The surface that this nanobody covered lies along the N-terminal strand of an anti-sigma factor antagonist from Nitrospira and extends onto a neighboring helix. It offers a binder exposed backbone, a few hydrophobic side chains and charges of both signs.

Target sequence: MLTVEASPDGTTLTFKPVGRFDGKIYQEFQDAYQRSAEPTSHYMVDFGRIDYIDSSGLGMLLKLRERAGGSKTRVHLANCSSEIKKILRIANFHSLFTVA

Starting nanobody: QVQLVESGGGLVQAGGSLRLSCAASGSIRNIDRMGWYRQAPGKQRELVAAIDSDGSIKYADSVKGRFTISRDNAKNTVYLQMNSLKPGDTAVYYCNLILRYTSYEEKYWGQGTQVTVSS

Predicted starting complex, target first:
């Protein structure tokens, strides 16, 4: 399950997945940020309701980073559990994304 | 992209009435819910009223019997008729739109319209 929320001024797009962040939601995740011709200024992925991420999920985050122009300051990974943070750190994602 | 524009806010005396409108524009498909939320200074945003695609309506207990939500599907517009207004209804009122696809949903918010109820 994926909820995507646009900010009122259109500058931020927030992804709010639930349960598993893996390849089963790949197409929906990609479709959501590709609906506009131009990327938004900021992207946020809210991990507050995520209890699982695998290599497909990590790849989905890398694709979002490419959409944002390769900047760690434009893609925020928010509300990560300690387990999700460990996975992200092992993958060296703290150098590629803003992690909270 | 979808944009929501609220209108109809303003200053009104207690006991008075206001009608809010929210027009949705852009690539609008698969509307699941349209509704109104409000946020008073220093408080969390709270649901006021919502109407789902099946016609189901929900109101906050504090507004039942005083507020009426309605929708014009042809215009992609939702209305909030606010009667018997109280100072406690003072807040910024935000329109909310939810679009539903098979396995995901999109949420949109307006920038808000101020409602001020004087005693």
């Amino acid at each position: 399950m994926l909820t995507v929320e646009a900010s009122p001024d259109g500058t931020t797009l927030t992804f709010k997945p639930v349960g598993r962040f893996d390849g089963k939601i790949y197409q929906e995740f990609q479709d959501a940020y590709q609906r506009s011709a131009e990327p938004t200024s900021h992207y946020m992925v809210d991990f507050g309701r995520i209890d699982y991420i695998d290599s497909s999920g990590l790849g989905m985050l890398l694709k979002l980073r490419e959409r944002a122009g390769g900047s760690k300051t434009r893609v925020h990974l928010a509300n990560c559990s300690s387990e999700i943070k460990k996975i992200l750190r092992i993958a060296n994602f703290h150098s590629l994304f803003t992690v909270a | 992209q979808v944009q929501l524009v609220e209108s109809g806010g303003g200053l009104v005396q207690a006991g008075g009435s206001l009608r809010l409108s929210c027009a949705a524009s852009g690539s609008i498909r698969n509307i699941d819910r349209m509704g109104w939320y409000r946020q008073a200074p220093g408080k969390q945003r709270e649901l006021v009223a919502a109407i789902d695609s099946d016609g189901s309506i929900k109101y906050a207990d504090s507004v039942k019997g005083r507020f009426t939500i309605s929708r014009d599907n042809a215009k992609n517009t939702v209305y909030l008729q606010m009667n018997s207004l109280k100072p406690g209804d003072t807040a910024v009122y935000y329109c909310n739109l939810i679009l539903r696809y098979t396995s995901y949903e999109e949420k949109y918010w307006g920038q808000g319209t101020q409602v001020t109820v004087s005693s």

All structures and outcomes here were computed rather than measured, and may be mistaken. Residues are numbered sequentially along each chain, not by an antibody scheme.

In the starting model, the binder's CDR3 ran alongside the target strand, with E105 and K107 making backbone hydrogen bonds to target L2, V4 and A6. Binder Y104 lay between strand and helix, while Y101, S103 and E106 reached the helix at E28 and R35. Framework residues W109 and Q111 met target E5 and P8. Each variant was built on, and compared with, the best design so far, called the parent.

## E105R

Next to the parent, the E105R variant was predicted to bind worse. Binder E105 had paired its backbone with target L2 and V4 and hydrogen-bonded to T3. The variant could not be placed reliably, so the arginine's contacts were unknown. One possibility is that a positive charge sat poorly so close to the binder's own K107.

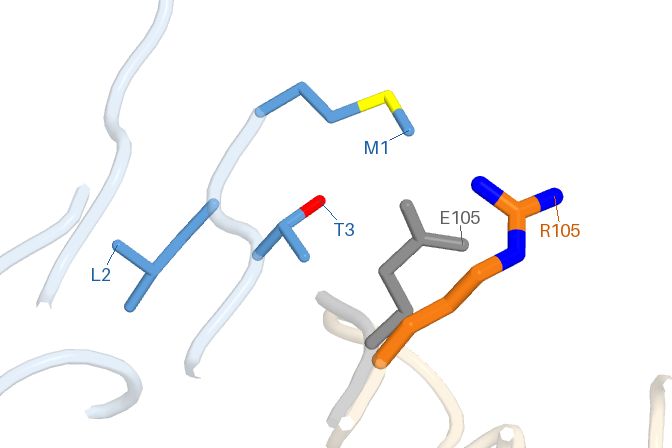
E105R near target M1, L2 and T3, with the old side chain gray, the new one orange and target residues blue. Dashes in these pictures mark polar contacts in a single prediction; only those that persist from model to model count as bonds in the text.

## K107R and Y108I

Once K107R and Y108I were in the sequence, predicted affinity was lower. Binder K107 had lain across target T3 and E5, and Y108 against A6. No dependable structure emerged, and the loss could not be assigned to either the bulkier cation or the missing ring.

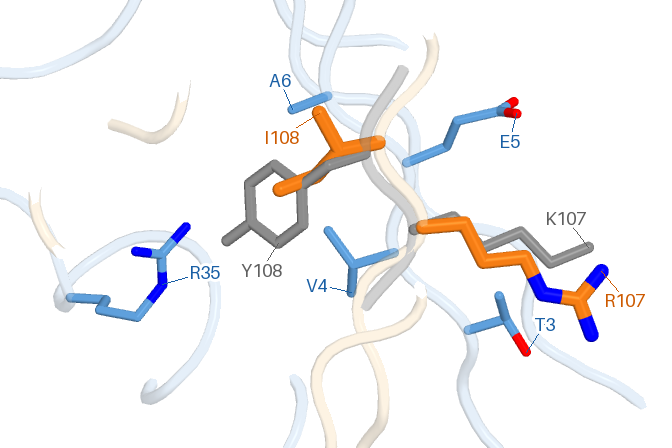
K107R and Y108I with target T3, V4, E5, A6 and R35.

## R100Y and Y101W

For the variant with R100Y and Y101W, the modelled interface bound worse. Binder R100 had only grazed target M1, whereas Y101 had hydrogen-bonded to R35. Tryptophan lacks tyrosine's hydroxyl, which may have mattered, but two changes and an uncertain pose left the cause open.

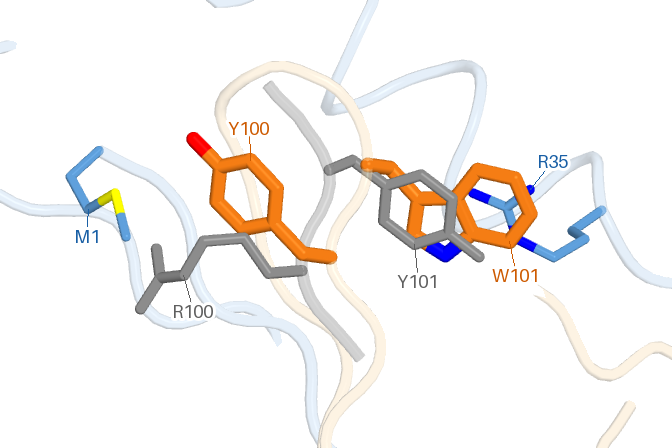
R100Y and Y101W with target M1 and R35.

## S103I

Per the model, S103I probably impaired recognition of the target. Binder S103 had rested against target E28 and hydrogen-bonded to it. The variant's position was unresolved, but a branched, greasy side chain may have been too bulky beside that glutamate.

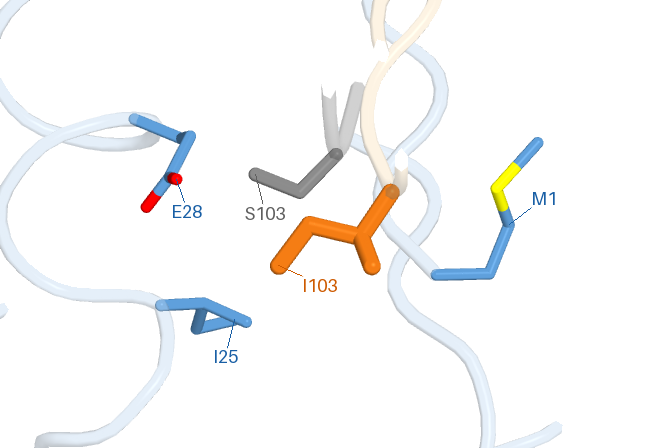
S103I with target M1, I25 and E28.

## E105R and K107V

Together, E105R and K107V strengthened predicted binding, and this variant became the parent. Both binder positions kept their backbone bonds to the strand. R105 lost the glutamate's contacts with target T3, while V107 touched E5 but no longer T3.

Since E105R alone had fared worse, valine made the difference in this background. It favors strand conformations, and it also removed a positive charge near R105. K107V was never tried alone, so arginine's advantage over glutamate remained unproven.

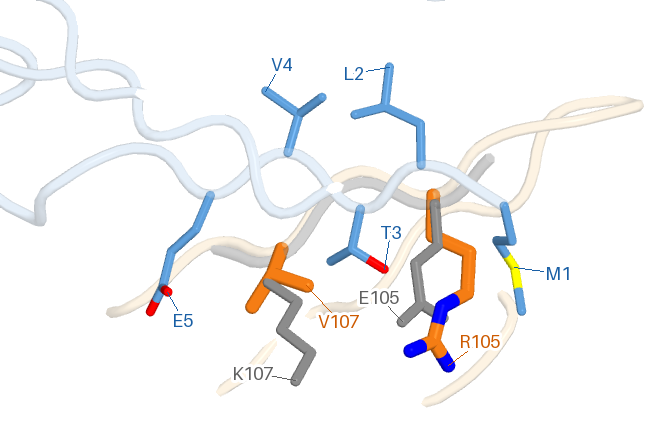
E105R and K107V with target M1, L2, T3, V4 and E5.

## Y104N

Carrying Y104N, the binder was greatly impaired in predicted binding. Its Y104 had nestled against target L2, E28 and A32, spanning strand and helix. The asparagine variant had no trustworthy pose, and a small polar side chain probably could not cover the surface that the ring had.

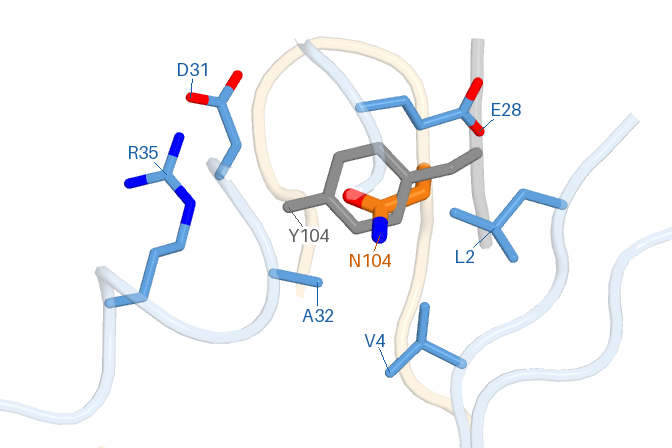
Y104N with target L2, V4, E28, D31, A32 and R35.

## S103G

The S103G variant was predicted to bind better than the parent, and replaced it. The binder gave up serine's hydrogen bond to target E28, and glycine only brushed M1, L2 and E28. Those contacts did not explain the gain, though glycine's small size and backbone freedom may have let the loop settle. In this new parent, binder R105 also touched and hydrogen-bonded to T3.

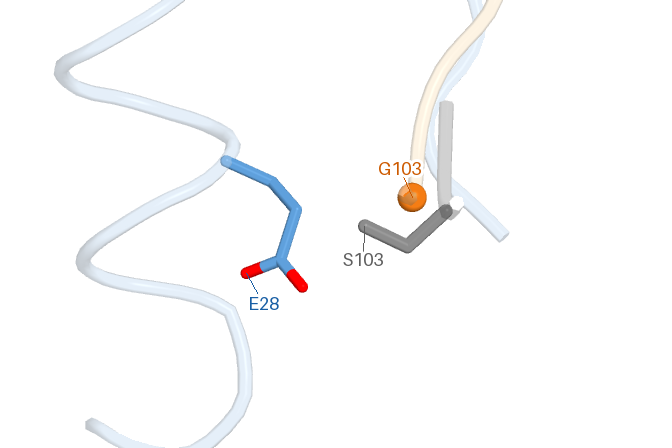
S103G beside target E28.

## V107I

With V107I in place, predicted affinity was much lower. Isoleucine kept the backbone bonds to target V4 and A6 and reached T3 as well as E5, but binder R105 lost its hold on T3. A single extra carbon may have been enough to crowd that neighbor, since both side chains point from the same face of the strand.

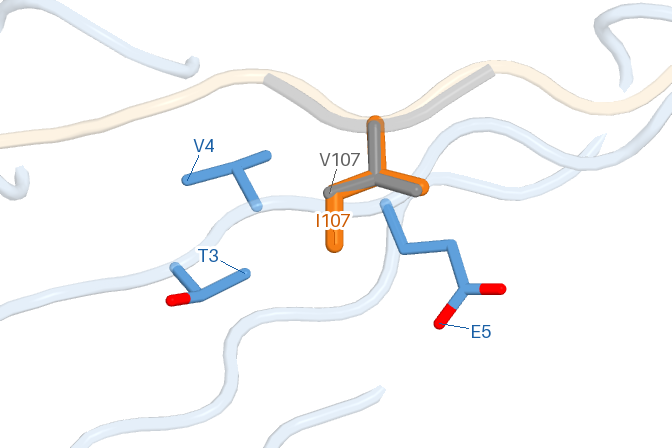
V107I with target T3, V4 and E5.

## V107K

For the V107K variant, the interface was computed to bind worse. The restored lysine lay over target T3 and E5, and binder Y104 gained contact with V4, but R105 again lost T3. As with isoleucine, a longer side chain seemed to compete with R105, and the nearby negative charge of E5 did not make up for it.

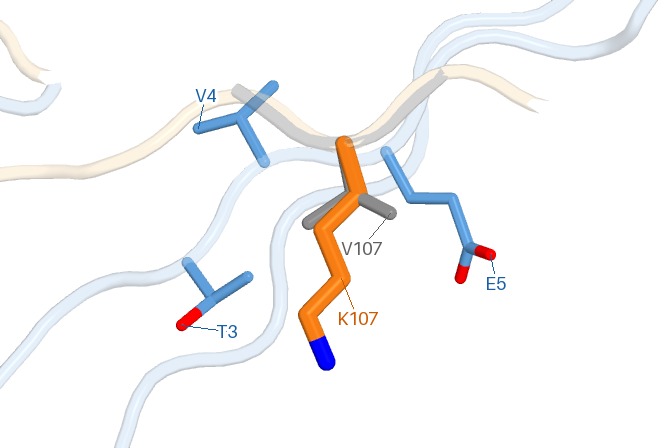
V107K with target T3, V4 and E5.

## G103M and R105F

According to the model, G103M with R105F probably impaired recognition severely. The pair added bulk near target E28 and removed the polar side chain beside T3. No reliable complex was obtained, and either substitution could have been responsible.

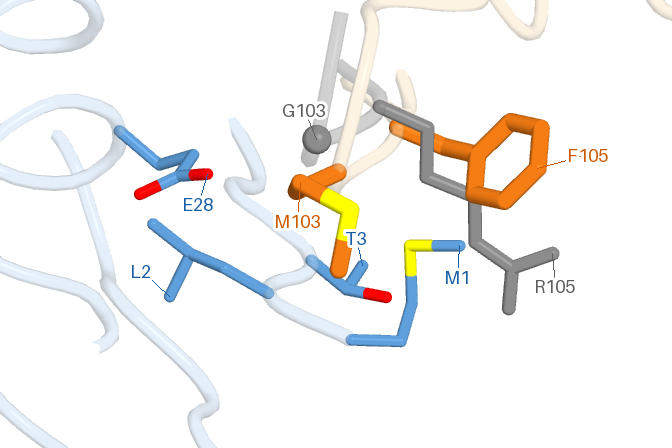
G103M and R105F laid onto the parent's pose, with target M1, L2, T3 and E28.

## R29E

R29E left predicted binding about where it was, and was not kept. Binder R29, in CDR1, had sat near the like charge of target R35. Glutamate removed that pairing but made only glancing contact, while binder E106 came to rest against R35. The position was perhaps too peripheral for its charge to count.

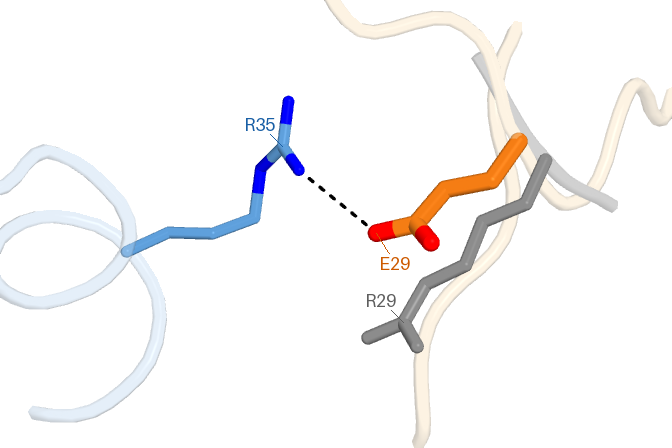
R29E near target R35.

## Y101D

With Y101D, the binder fell far below the parent in predicted binding. Its Y101 had by now been leaning against target R35. Aspartate might seem a natural partner for arginine, but the variant could not be positioned with any certainty. The ring's broad surface probably offered something that a short acid could not.

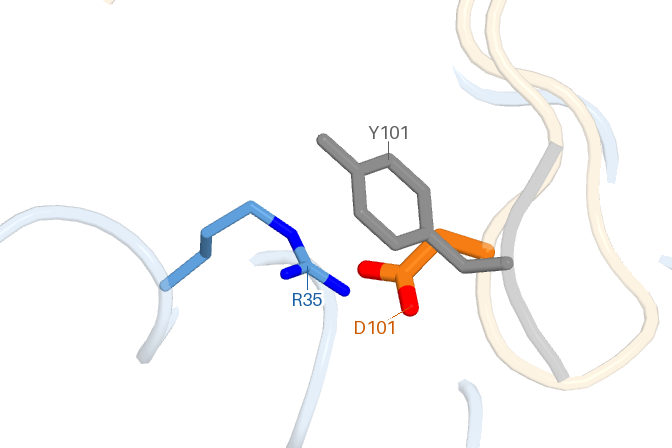
Y101D laid onto the parent's pose, with target R35.

## Y108I

Compared with the parent, the Y108I variant was expected to bind worse. Tyrosine had covered target A6, which isoleucine scarcely reached, and binder Y104 traded contact with D31 for V4. Tested alone this time, the substitution suggested that the small alanine needed a partner with more reach.

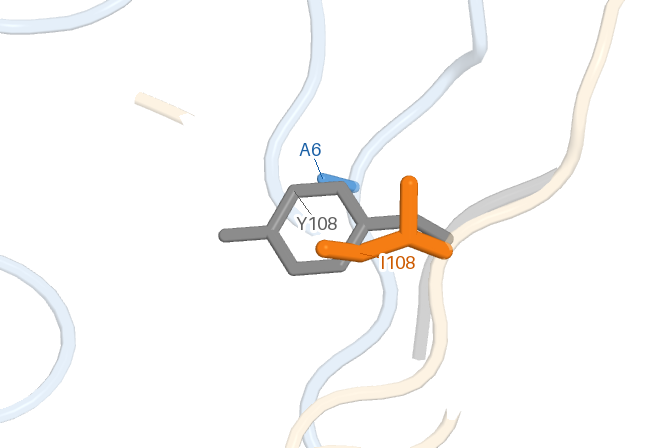
Y108I beside target A6.

## Y101T

Once Y101T was introduced, predicted affinity dropped sharply. Threonine hardly met target R35, and the effects spread along the binder: Y104 exchanged D31 for V4, and R105 lost T3. Together with the aspartate result, this suggested that tyrosine's ring helped seat the whole loop.

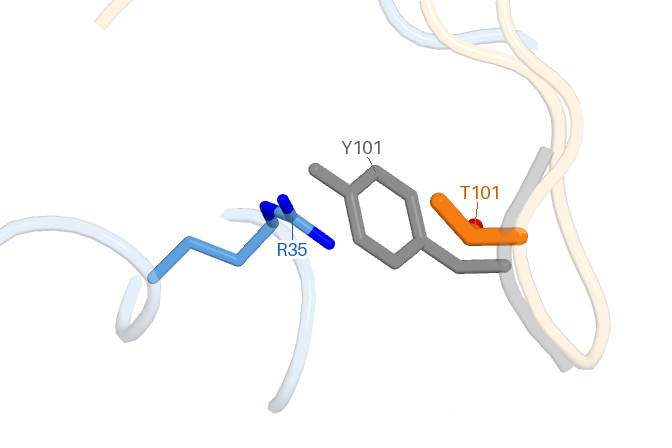
Y101T beside target R35.

## V107F

For V107F, the modelled interface bound far worse. Valine had fitted against target E5 while its backbone paired with V4 and A6. Phenylalanine gave no convincing arrangement, but the result matched isoleucine and lysine in suggesting little room beside binder R105.

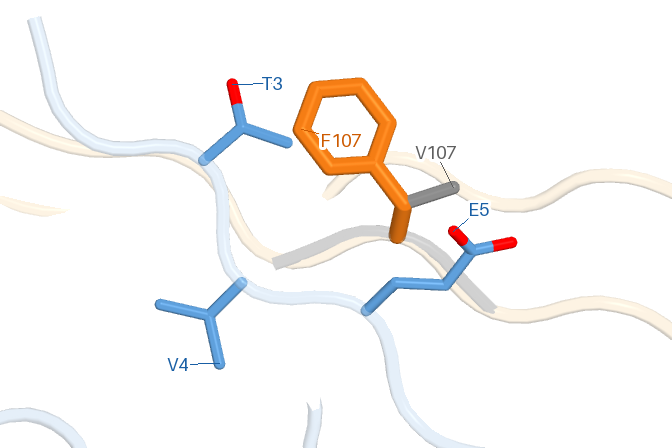
V107F laid onto the parent's pose, with target T3, V4 and E5.

## G103Y

By the model's estimate, G103Y probably did serious harm to recognition. Tyrosine pressed against target E28, which glycine had only skimmed, and binder E106 gained contact with R35. The added contacts did not account for the loss. As with the other large residues here, the loop may have accommodated the bulk poorly.

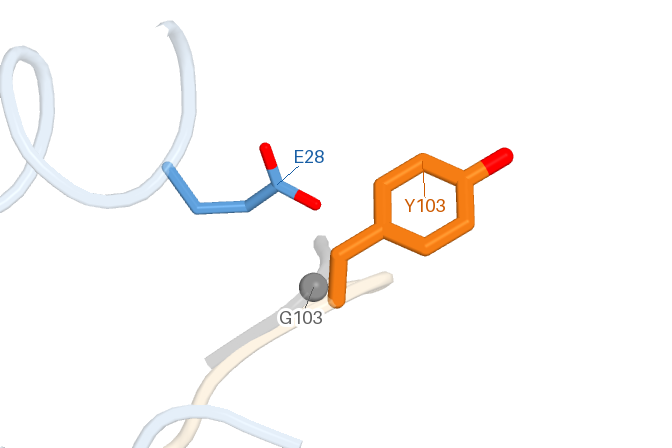
G103Y beside target E28.

## R105S

R105S weakened predicted binding. Serine preserved the backbone bonds to target L2 and V4, but lost arginine's packing and hydrogen bond with T3. It was probably too short to replace them, so backbone pairing seemed to be only part of this position's contribution.

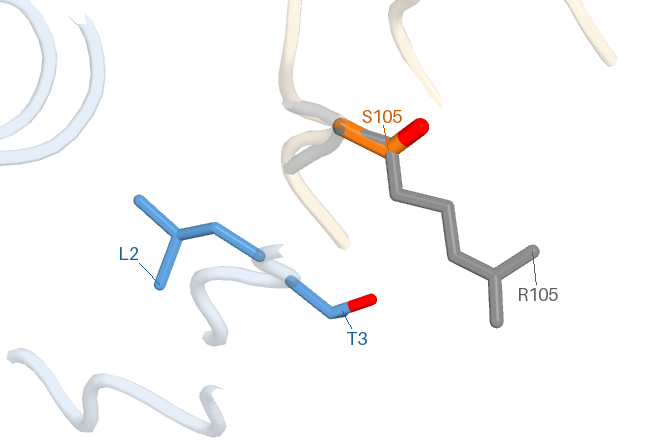
R105S with target L2 and T3.

## E106M

Carrying E106M, the binder was greatly improved in predicted binding, and became the new parent. It surrendered a salt bridge to target R35, while methionine settled against V4 and binder Y104 gained a hydrogen bond to D31. Covering a hydrophobic strand residue with a flexible, nonpolar side chain was apparently worth more than the charge pair.

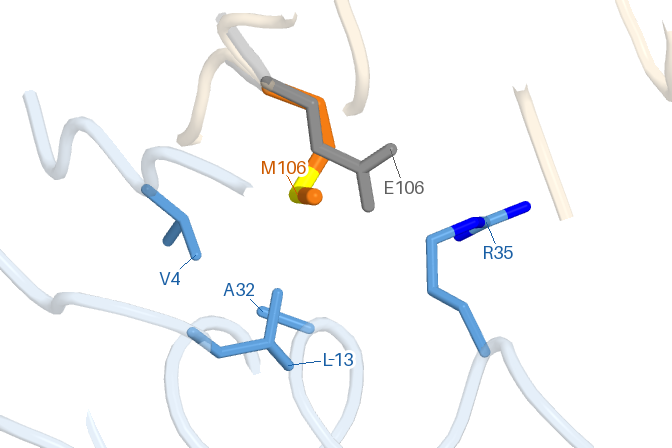
E106M with target V4, L13, A32 and R35.

## What the predictions favor

The best design carried S103G, E105R, E106M and K107V. It was predicted to bind far better than the starting nanobody, with a confidently modelled interface.

Final sequence: QVQLVESGGGLVQAGGSLRLSCAASGSIRNIDRMGWYRQAPGKQRELVAAIDSDGSIKYADSVKGRFTISRDNAKNTVYLQMNSLKPGDTAVYYCNLILRYTGYRMVYWGQGTQVTVSS

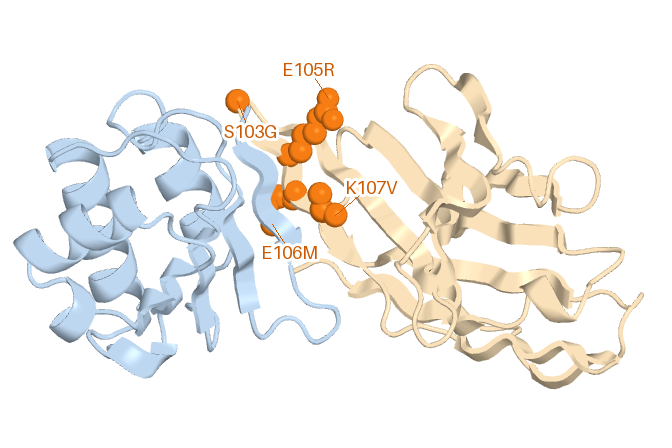
The final complex, with the target pale blue, the binder pale orange and side chains that differ from the start as orange spheres.

The predictions favored a CDR3 that paired with the target's N-terminal strand, through backbone bonds from binder G103 and R105 to L2, R105 to V4, and V107 to V4 and A6. Along that strand, they preferred glycine at 103, nonpolar methionine at 106 against V4, and compact valine at 107. Arginine at 105 outdid serine, though it was favored only alongside that valine.

Aromatic residues supplied much of the remaining interface. Binder Y104 spanned target L2 and the helix, ending with hydrogen bonds to D31 and R35, while Y101 lay against R35 and Y108 against A6. Framework W109 and Q111 also met E5 and P8, but were never varied.

The changes to avoid were added bulk at 103 or 107 and smaller replacements for the tyrosines at 101, 104 and 108. Charge matching alone was a poor guide, since the predictions favored covering R35 with tyrosines and V4 with a hydrophobic side chain over supplying R35 with an acid.